# A nanobody against a Silvanigrellales STAS domain-containing protein

The starting design is a 118-residue nanobody modelled against helices and loops of a STAS domain-containing protein from Silvanigrellales.

Target sequence: MEVVVNNTTIEFSGLLNEESSIEVIRKGLEQAFANSKDKVIRLDFSKVKRANSCGILAWYKILDGFKDGKCIYVNVPRWLVEQFNISDFLSDKTLVESIQANFYCPSNDTHETLLLTLGKEIPILDNYDDFSLVLKNKDGLDLEIDFEPNEYFYFIASNSKRFKGEAA

Starting binder: EVQLVESGGGLVQPGGSLTLSCAASGSTISVDNFAWYRQAPGKKRELVAGIDFPLRTKYADSVKGRFTISRDNAKNSVYLQMNSLRAEDTAVYYCAVLTNDGDNRLHWGQGTLVTVSS

This is the structural model for those sequences.
């Protein structure tokens, strides 16, 4: 795993596994927090292809060391969204700003992944029974969601008050 | 391929007890994340209990002290012990797994119905 600190944003790439250096990750977090006057940093996992159980455990342990600051997940890949949906990954000090989501173009039978932002493309709601979203690709063709909103956005609905900035 | 088979649902009286089972195949429960969800008629699916790698348990506030999640690595199975059942516990209960050492995807069982009624 590689770690790049860009001011208060940390960009991760590669694999989150037993070969990932805990010390490199911890130093990256320390540097980003040192750059942040309000103790808020952004965690960008968009280039992390996948994780395994060893990597997941290491990440939990590293984050426990930084509970006095706030972390905002950005550009969250699908594998991490699904982790948020089944586990208690999100502490009361951790937020999510944007996630990757799969779309289907029926006009040409293609698929693509787009970045969706909480509070923009994804309203912060208690349920997504009536959620609908159609976007345009670069050619102006319709893109339809290729996921089940009540399953994929479960972590948003279950934390909706906190993500809105309300007292949960 | 990951497969989850729930069992143990049924009709039970208020105050009663019931044990749900989830037999997993294609998953290694010692390193994967498991959860029980439920969905009552007209309600959204909600987390009931989870057992995260490496063994952290969590519960919805509505079931704390009444429900216990556990696993048996030898049987590759996850259980939900439900005690002091109430009418509001009536729902279809789903087992789910996130395969940490597999495809990193969430897999669902077909569900088992629990009805709490006198």
């Amino acid at each position: 795993m590689e770690v790049v600190v860009n001011n208060t944003t940390i960009e991760f790439s590669g694999l989150l596994n037993e070969e990932s250096s805990i010390e490199v990750i911890r130093k990256g977090l320390e540097q980003a927090f040192a750059n942040s006057k309000d103790k808020v940093i952004r965690l960008d996992f968009s280039k992390v292809k996948r994780a395994n159980s060893c990597g997941i455990l290491a990440w939990y342990k590293i984050l426990d060391g930084f509970k006095d600051g706030k972390c905002i997940y950005v550009n969250v890949p699908r594998w991490l969204v699904e982790q948020f949906n089944i586990s208690d990954f999100l502490s009361d000090k951790t937020l999510v700003e944007s996630i990757q989501a799969n779309f289907y173009c029926p006009s040409n039978d293609t698929h693509e992944t787009l970045l969706l932002t909480l509070g923009k493309e994804i309203p912060i709601l208690d349920n997504y029974d009536d959620f609908s979203l159609v976007l345009k690709n670069k050619d102006g063709l319709d893109l339809e969601i290729d996921f089940e909103p009540n399953e994929y956005f479960y972590f948003i609905a279950s934390n909706s008050k906190r993500f809105k900035g309300e007292a949960a | 391929e990951v497969q989850l088979v729930e069992s143990g649902g049924g009709l039970v009286q208020p105050g009663g007890s019931l044990t749900l089972s989830c037999a997993a195949s294609g998953s290694t429960i010692s390193v994967d994340n498991f959860a029980w969800y439920r969905q009552a008629p007209g309600k959204k699916r909600e987390l009931v209990a989870g057992i995260d790698f490496p063994l952290r348990t969590k519960y919805a506030d509505s079931v704390k002290g009444r429900f216990t999640i556990s696993r048996d690595n030898a049987k590759n199975s996850v259980y939900l012990q439900m005690n002091s059942l109430r009418a509001e516990d009536t729902a279809v209960y789903y087992c789910a797994v996130l395969t940490n050492d597999g495809d990193n995807r969430l897999h669902w069982g077909q569900g088992t119905l629990v009805t709490v009624s006198s």

All structures and effects on binding are computed, not measured, and may be mistaken. Numbering is sequential along each chain and follows no antibody scheme.

The binder's CDR1 rests on target S53 and I86, while CDR2 meets target S53, L57 and I86 to D88. CDR3 reaches from target R50 to E82, Q83 and I86. In the framework, R45 forms a salt bridge with target E151, and L47 lies against target Y154. Each variant is built on and compared with the incumbent, the best design so far.

## K58→R

Binder K58, in CDR2, lies against target I86 and hydrogen-bonds to the backbone there and at S87. With arginine, the prediction is essentially unchanged, and the incumbent stays. R58 keeps the bond to target I86 and rests on S87 and D88, suggesting that either long, positive side chain serves.

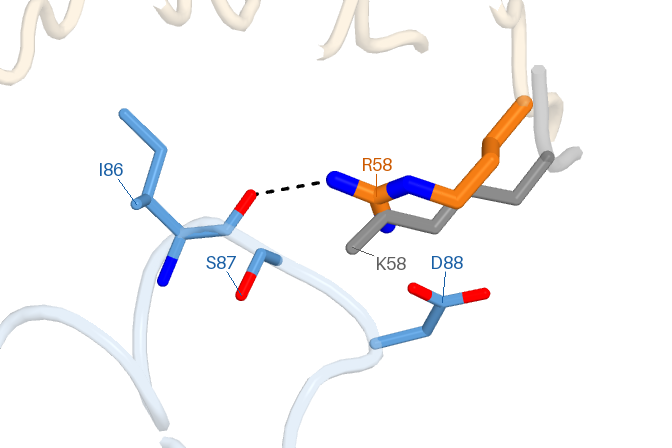
K58→R beside target I86, S87 and D88, with the old side chain gray, the new one orange and target residues blue. Here and below, any dashes link polar atoms that lie close in one sampled model; the text follows the consensus of the predictions, so the two can differ.

## D52→M and L98→N

In CDR2, D52 touches target S87 and hydrogen-bonds to the D88 backbone. In CDR3, L98 covers target E82, Q83 and I86. With methionine and asparagine, the variant is far less likely to bind, by the model, and has no reliable placement. Losing either the hydrogen bond or the nonpolar cover could be responsible.

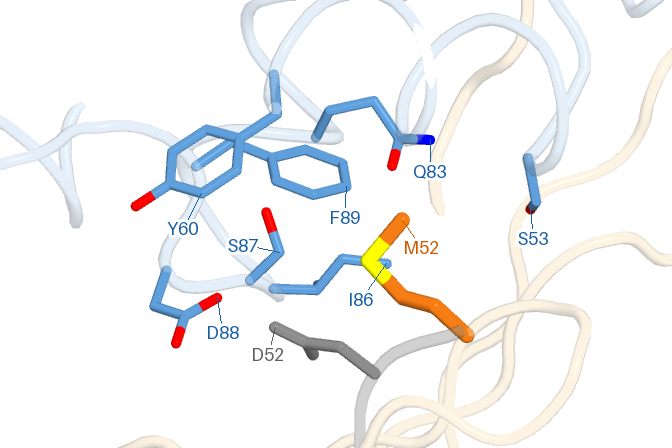
D52→M with target I86, S87, D88 and F89.

## F34→L and K58→H

F34 in CDR1 only grazes target I86, while binder K58 bonds to the target backbone at I86 and S87. The leucine and histidine variant comes out ahead in the prediction and becomes the incumbent. L34 remains peripheral, and H58 rests on target S87 and D88 without those bonds. These contacts neither explain the gain nor single out either mutation.

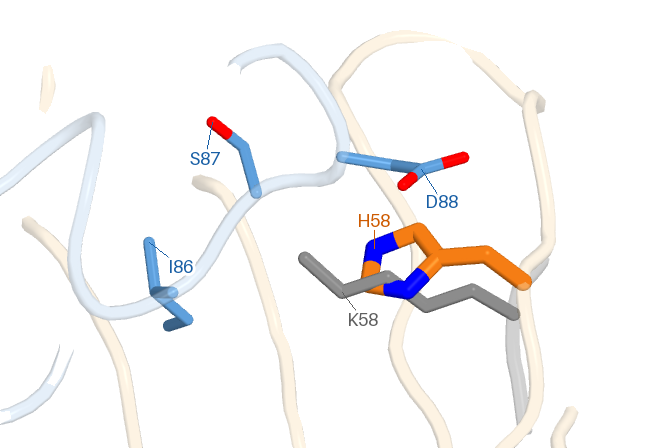
K58→H with target I86, S87 and D88.

## A96→M and L98→Y

Both CDR3 side chains grow: A96 brushes target I86, and L98 sits on target E82, Q83 and I86. The modelled interaction gets much weaker. No dependable complex emerges, possibly because the added bulk crowds target I86.

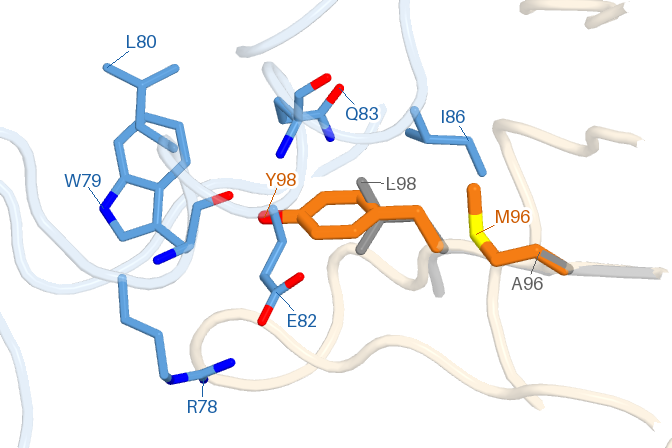
L98→Y and A96→M, overlaid on the incumbent's pose, near target E82, Q83 and I86.

## L106→I

L106 in CDR3 lies against target I86. Its isomer, isoleucine, underperforms badly in silico. I106 touches target E82 and I86, but binder N33 loses target I86, and binder N100 loses target I56 and Q83. Branching closer to the backbone may shift the loop and disturb its neighbours.

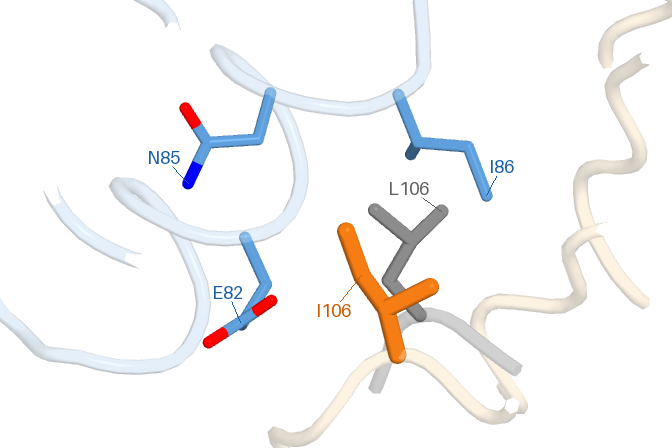
L106→I beside target E82, N85 and I86.

## G102→D and L106→N

In CDR3, the G102 backbone hydrogen-bonds to target R50, and L106 contacts target I86. This variant is expected to be a far weaker binder. Its placement is uncertain, but polar asparagine plausibly makes a poor partner for target I86. The aspartate's share cannot be separated.

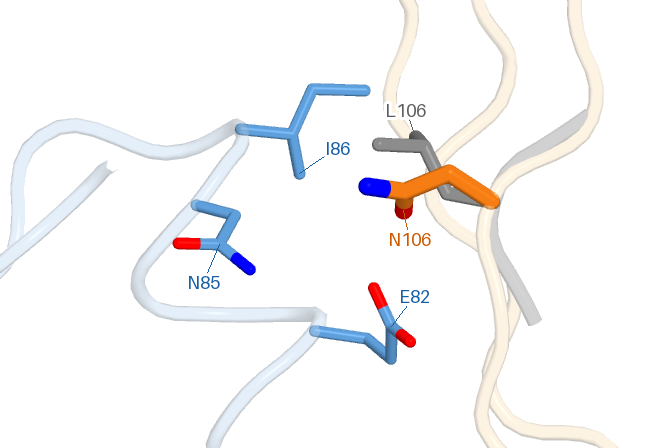
L106→N, overlaid on the incumbent's pose, near target E82, N85 and I86.

## N100→Y

N100 in CDR3 nestles against target S53 and I56 and hydrogen-bonds to Q83. Tyrosine comes out far behind in the prediction. Y100 instead meets target R50, A51 and N52, while binder F53 loses target L57 and binder D101 loses its bond to the target S53 backbone. The ring seems too large for the asparagine's site.

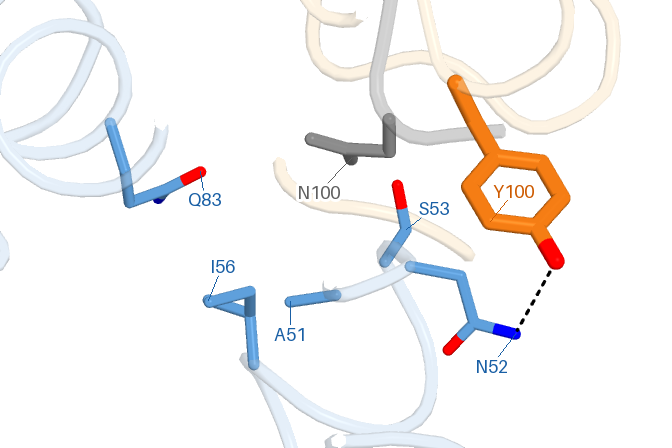
N100→Y among target A51, N52, S53, I56 and Q83.

## P54→I

P54 in CDR2 rests on target L57. With isoleucine, the modelled interaction gets stronger, making this the incumbent. I54 reaches both L57 and Y60 on the target helix. Binder F53 adds target I56 and binder H58 bonds to the target I86 backbone, although framework contacts with target N85 and Y154 are reduced. Broader hydrophobic cover of the helix probably outweighs that loss.

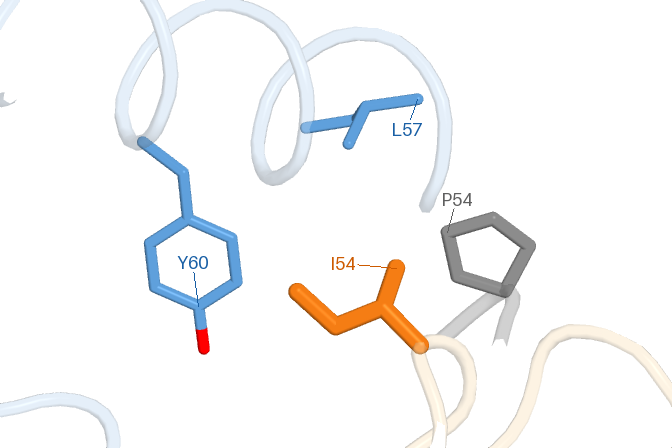
P54→I beside target L57 and Y60.

## A35→W

A35 in CDR1 sits against target I86. With tryptophan, the design is much less likely to bind, by the model. It finds no convincing position, suggesting that a space suited to a methyl group cannot take an indole ring.

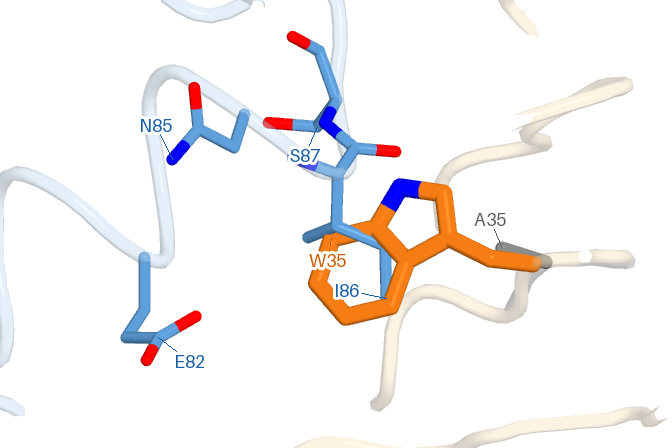
A35→W, overlaid on the incumbent's pose, near target E82, N85, I86 and S87.

## V31→Q and N104→Y

V31 in CDR1 touches target S53. N104 in CDR3 hydrogen-bonds to the target A51 backbone and leans on W79. Glutamine and tyrosine together underperform severely in silico, leaving the contacts unresolved. Both are larger than the residues they replace, and either might disrupt a close fit.

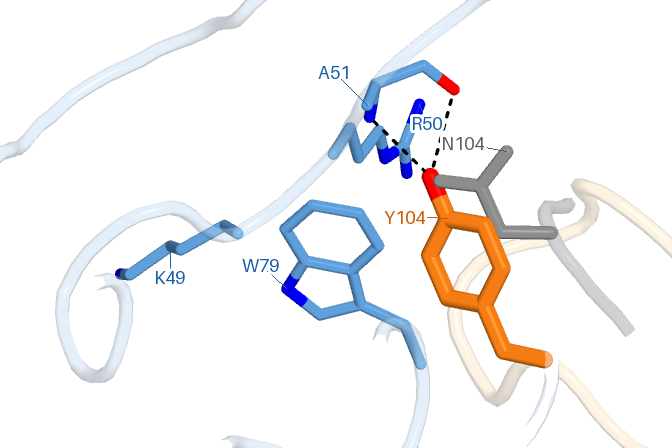
N104→Y with target K49, R50, A51 and W79.

## N104→R

Here binder N104, the partner of target A51 and W79, changes alone. Arginine is expected to make a much weaker binder, and no trustworthy arrangement results. Its long, charged chain probably cannot reproduce the short amide's hydrogen bond, and nearby target R50 may repel it.

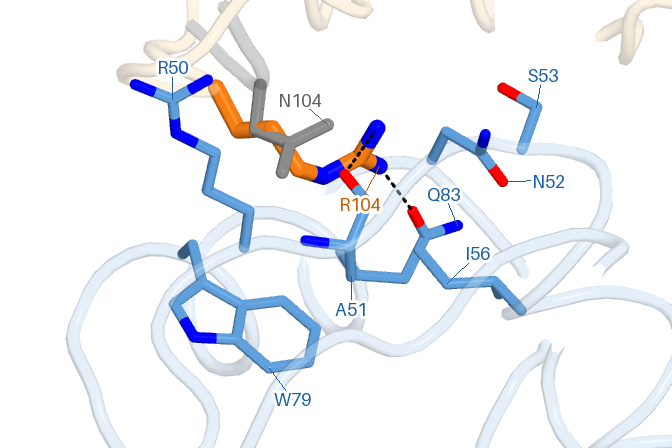
N104→R near target R50, A51 and W79.

## G50→E

G50 in CDR2 makes only glancing contact with target I86. Glutamate falls far behind in the prediction. No clear binding geometry remains, perhaps because a charged side chain is forced into a tight, nonpolar space.

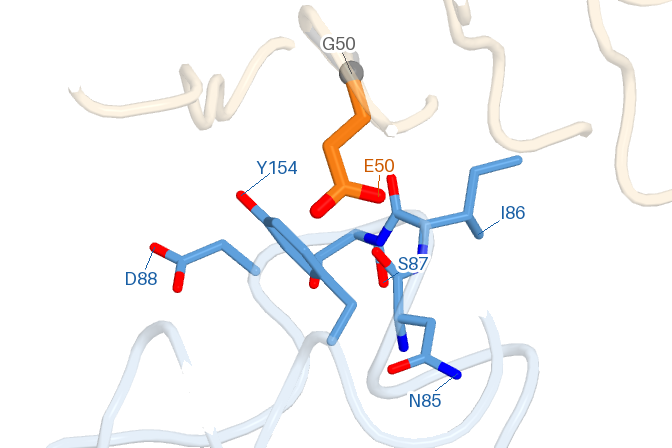
G50→E, overlaid on the incumbent's pose, near target I86, D88 and Y154.

## H58→Q and N104→L

Binder H58 bonds to the target I86 backbone and touches S87, while binder N104 bonds to the target A51 backbone and touches W79. With both replaced, the modelled interaction gets far weaker. Q58 keeps its bond but loses target S87, and L104 contacts target A51 and W79 without a hydrogen bond. That missing bond is a plausible cause, though glutamine may contribute.

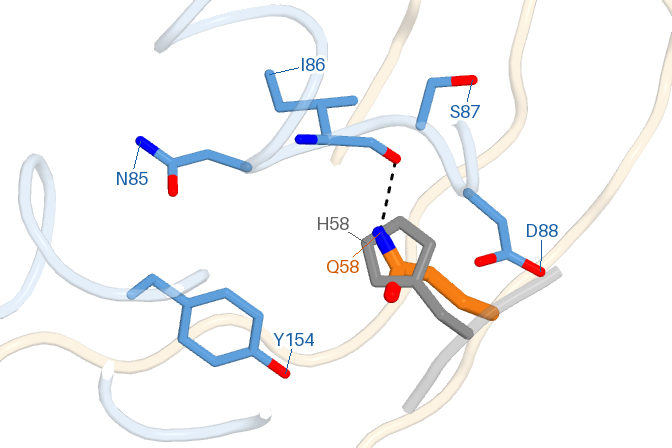
H58→Q beside target I86, S87 and D88.

## N33→I and N100→S

N33 in CDR1 and N100 in CDR3 both hydrogen-bond to target Q83. The former also touches target I86, the latter target S53 and I56. The variant is far less likely to bind, by the model, and cannot be placed with confidence. Isoleucine's side chain cannot hydrogen-bond and serine may be too short, potentially leaving target Q83 unpartnered.

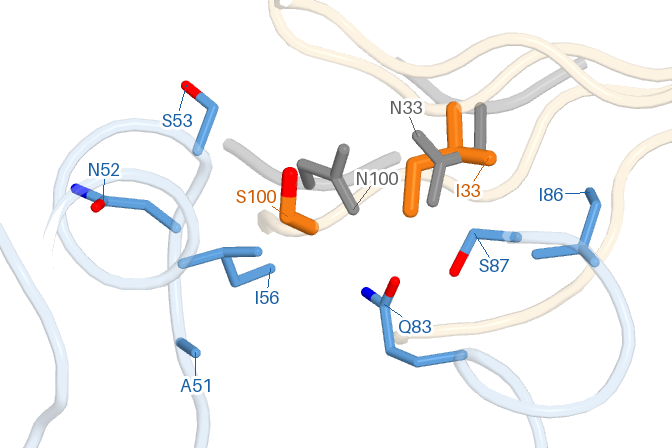
N100→S and N33→I among target S53, I56, Q83 and I86.

## L34→A and H58→K

Binder L34 skims target I86, and binder H58 engages target I86 and S87. Shrinking the first and returning the second to lysine underperforms in silico. A34 stays marginal, and K58 only brushes target I86 to D88. Looser contact there could explain the decline, as could poorer packing within the nanobody around alanine.

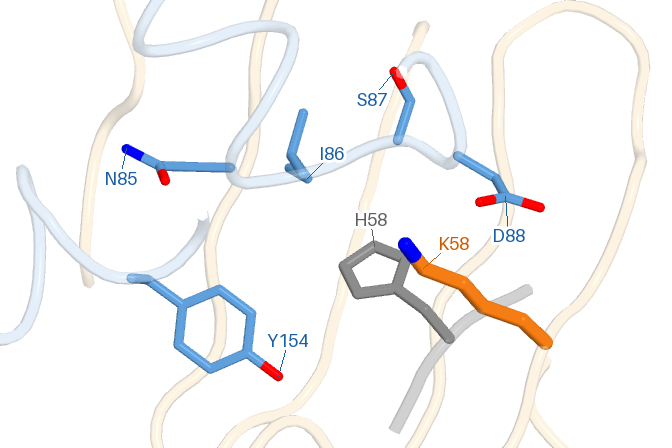
H58→K with target I86, S87 and D88.

## G102→E and R105→D

In CDR3, G102 now scarcely reaches target R50, and R105 sits near the similarly positive target R78. The acidic pair outperforms the incumbent in silico and is carried forward. E102 bonds through its backbone to target R50, while D105 has no persistent target contact. Binder R56 gains a hydrogen bond to target Y60, and at target S53, binder N100 gains a backbone bond as binder D101 loses its bonds. Relief of charge repulsion is a likely contributor, but neither mutation is tested alone.

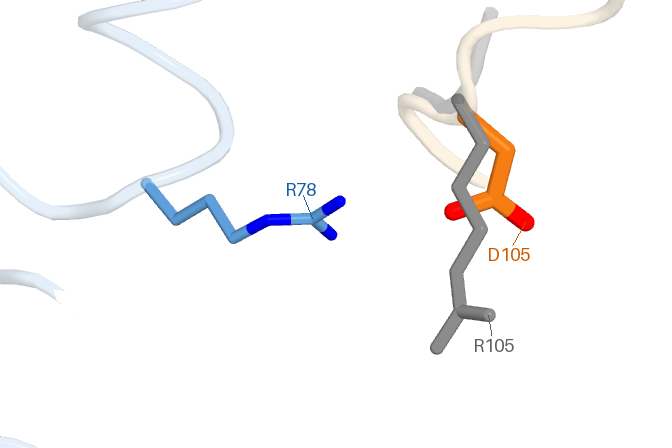
R105→D and target R78.

## F53→Y

F53 in CDR2 lies across target S53, I56 and L57. With tyrosine, the design is expected to be a far weaker binder, and its position is left uncertain. The added hydroxyl may lack both room and a polar partner on this largely hydrophobic patch.

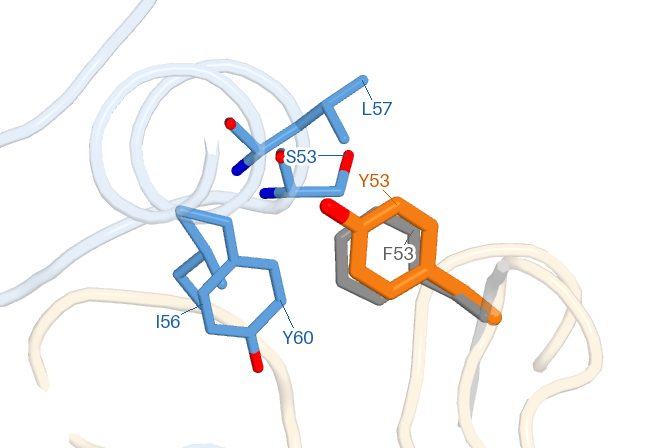
F53→Y, overlaid on the incumbent's pose, near target S53, I56, L57 and Y60.

## The design with F34→L, P54→I, K58→H, G102→E and R105→D

The best design carries these five mutations. It comes out far ahead of the start in the prediction, with a confidently modelled interface.

Final binder: EVQLVESGGGLVQPGGSLTLSCAASGSTISVDNLAWYRQAPGKKRELVAGIDFILRTHYADSVKGRFTISRDNAKNSVYLQMNSLRAEDTAVYYCAVLTNDEDNDLHWGQGTLVTVSS

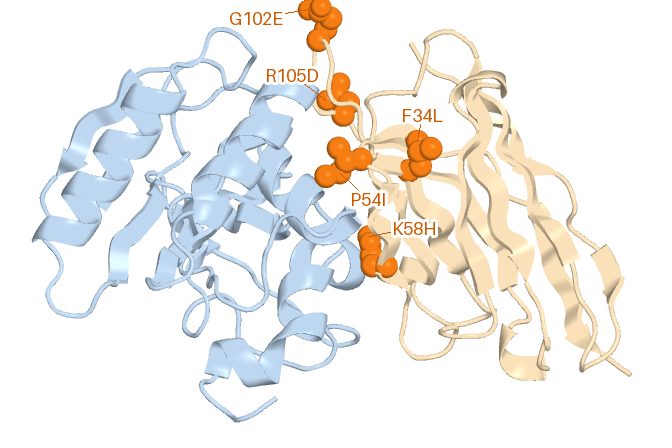
The whole final complex, with the target pale blue, the binder pale orange and side chains that differ from the start as orange spheres.

## What this target wants from a binder

The predictions favor hydrophobic cover for the target helix bearing I56, L57 and Y60, supplied by phenylalanine at binder position 53 and isoleucine at 54. Around target I86, they favor keeping binder A35 and G50 small and retaining leucine at 106. Leucine also seems preferred at binder position 98, although it changes only in paired mutations.

At the polar sites, the preferred design uses short amides: binder N33 and N100 for target Q83, and binder N104 for the target A51 backbone. Histidine at binder position 58 and acidic residues at 102 and 105, near the target's arginines, accompany predicted gains, though always as part of a pair. Framework K44 and R45 form modelled salt bridges with target E148 and E151, but no variant tests them.

The predictions argue against large side chains at binder positions 35, 50, 100 and 104, and against assuming that a conservative swap is safe. Even F53→Y and L106→I sharply weaken the modelled interaction.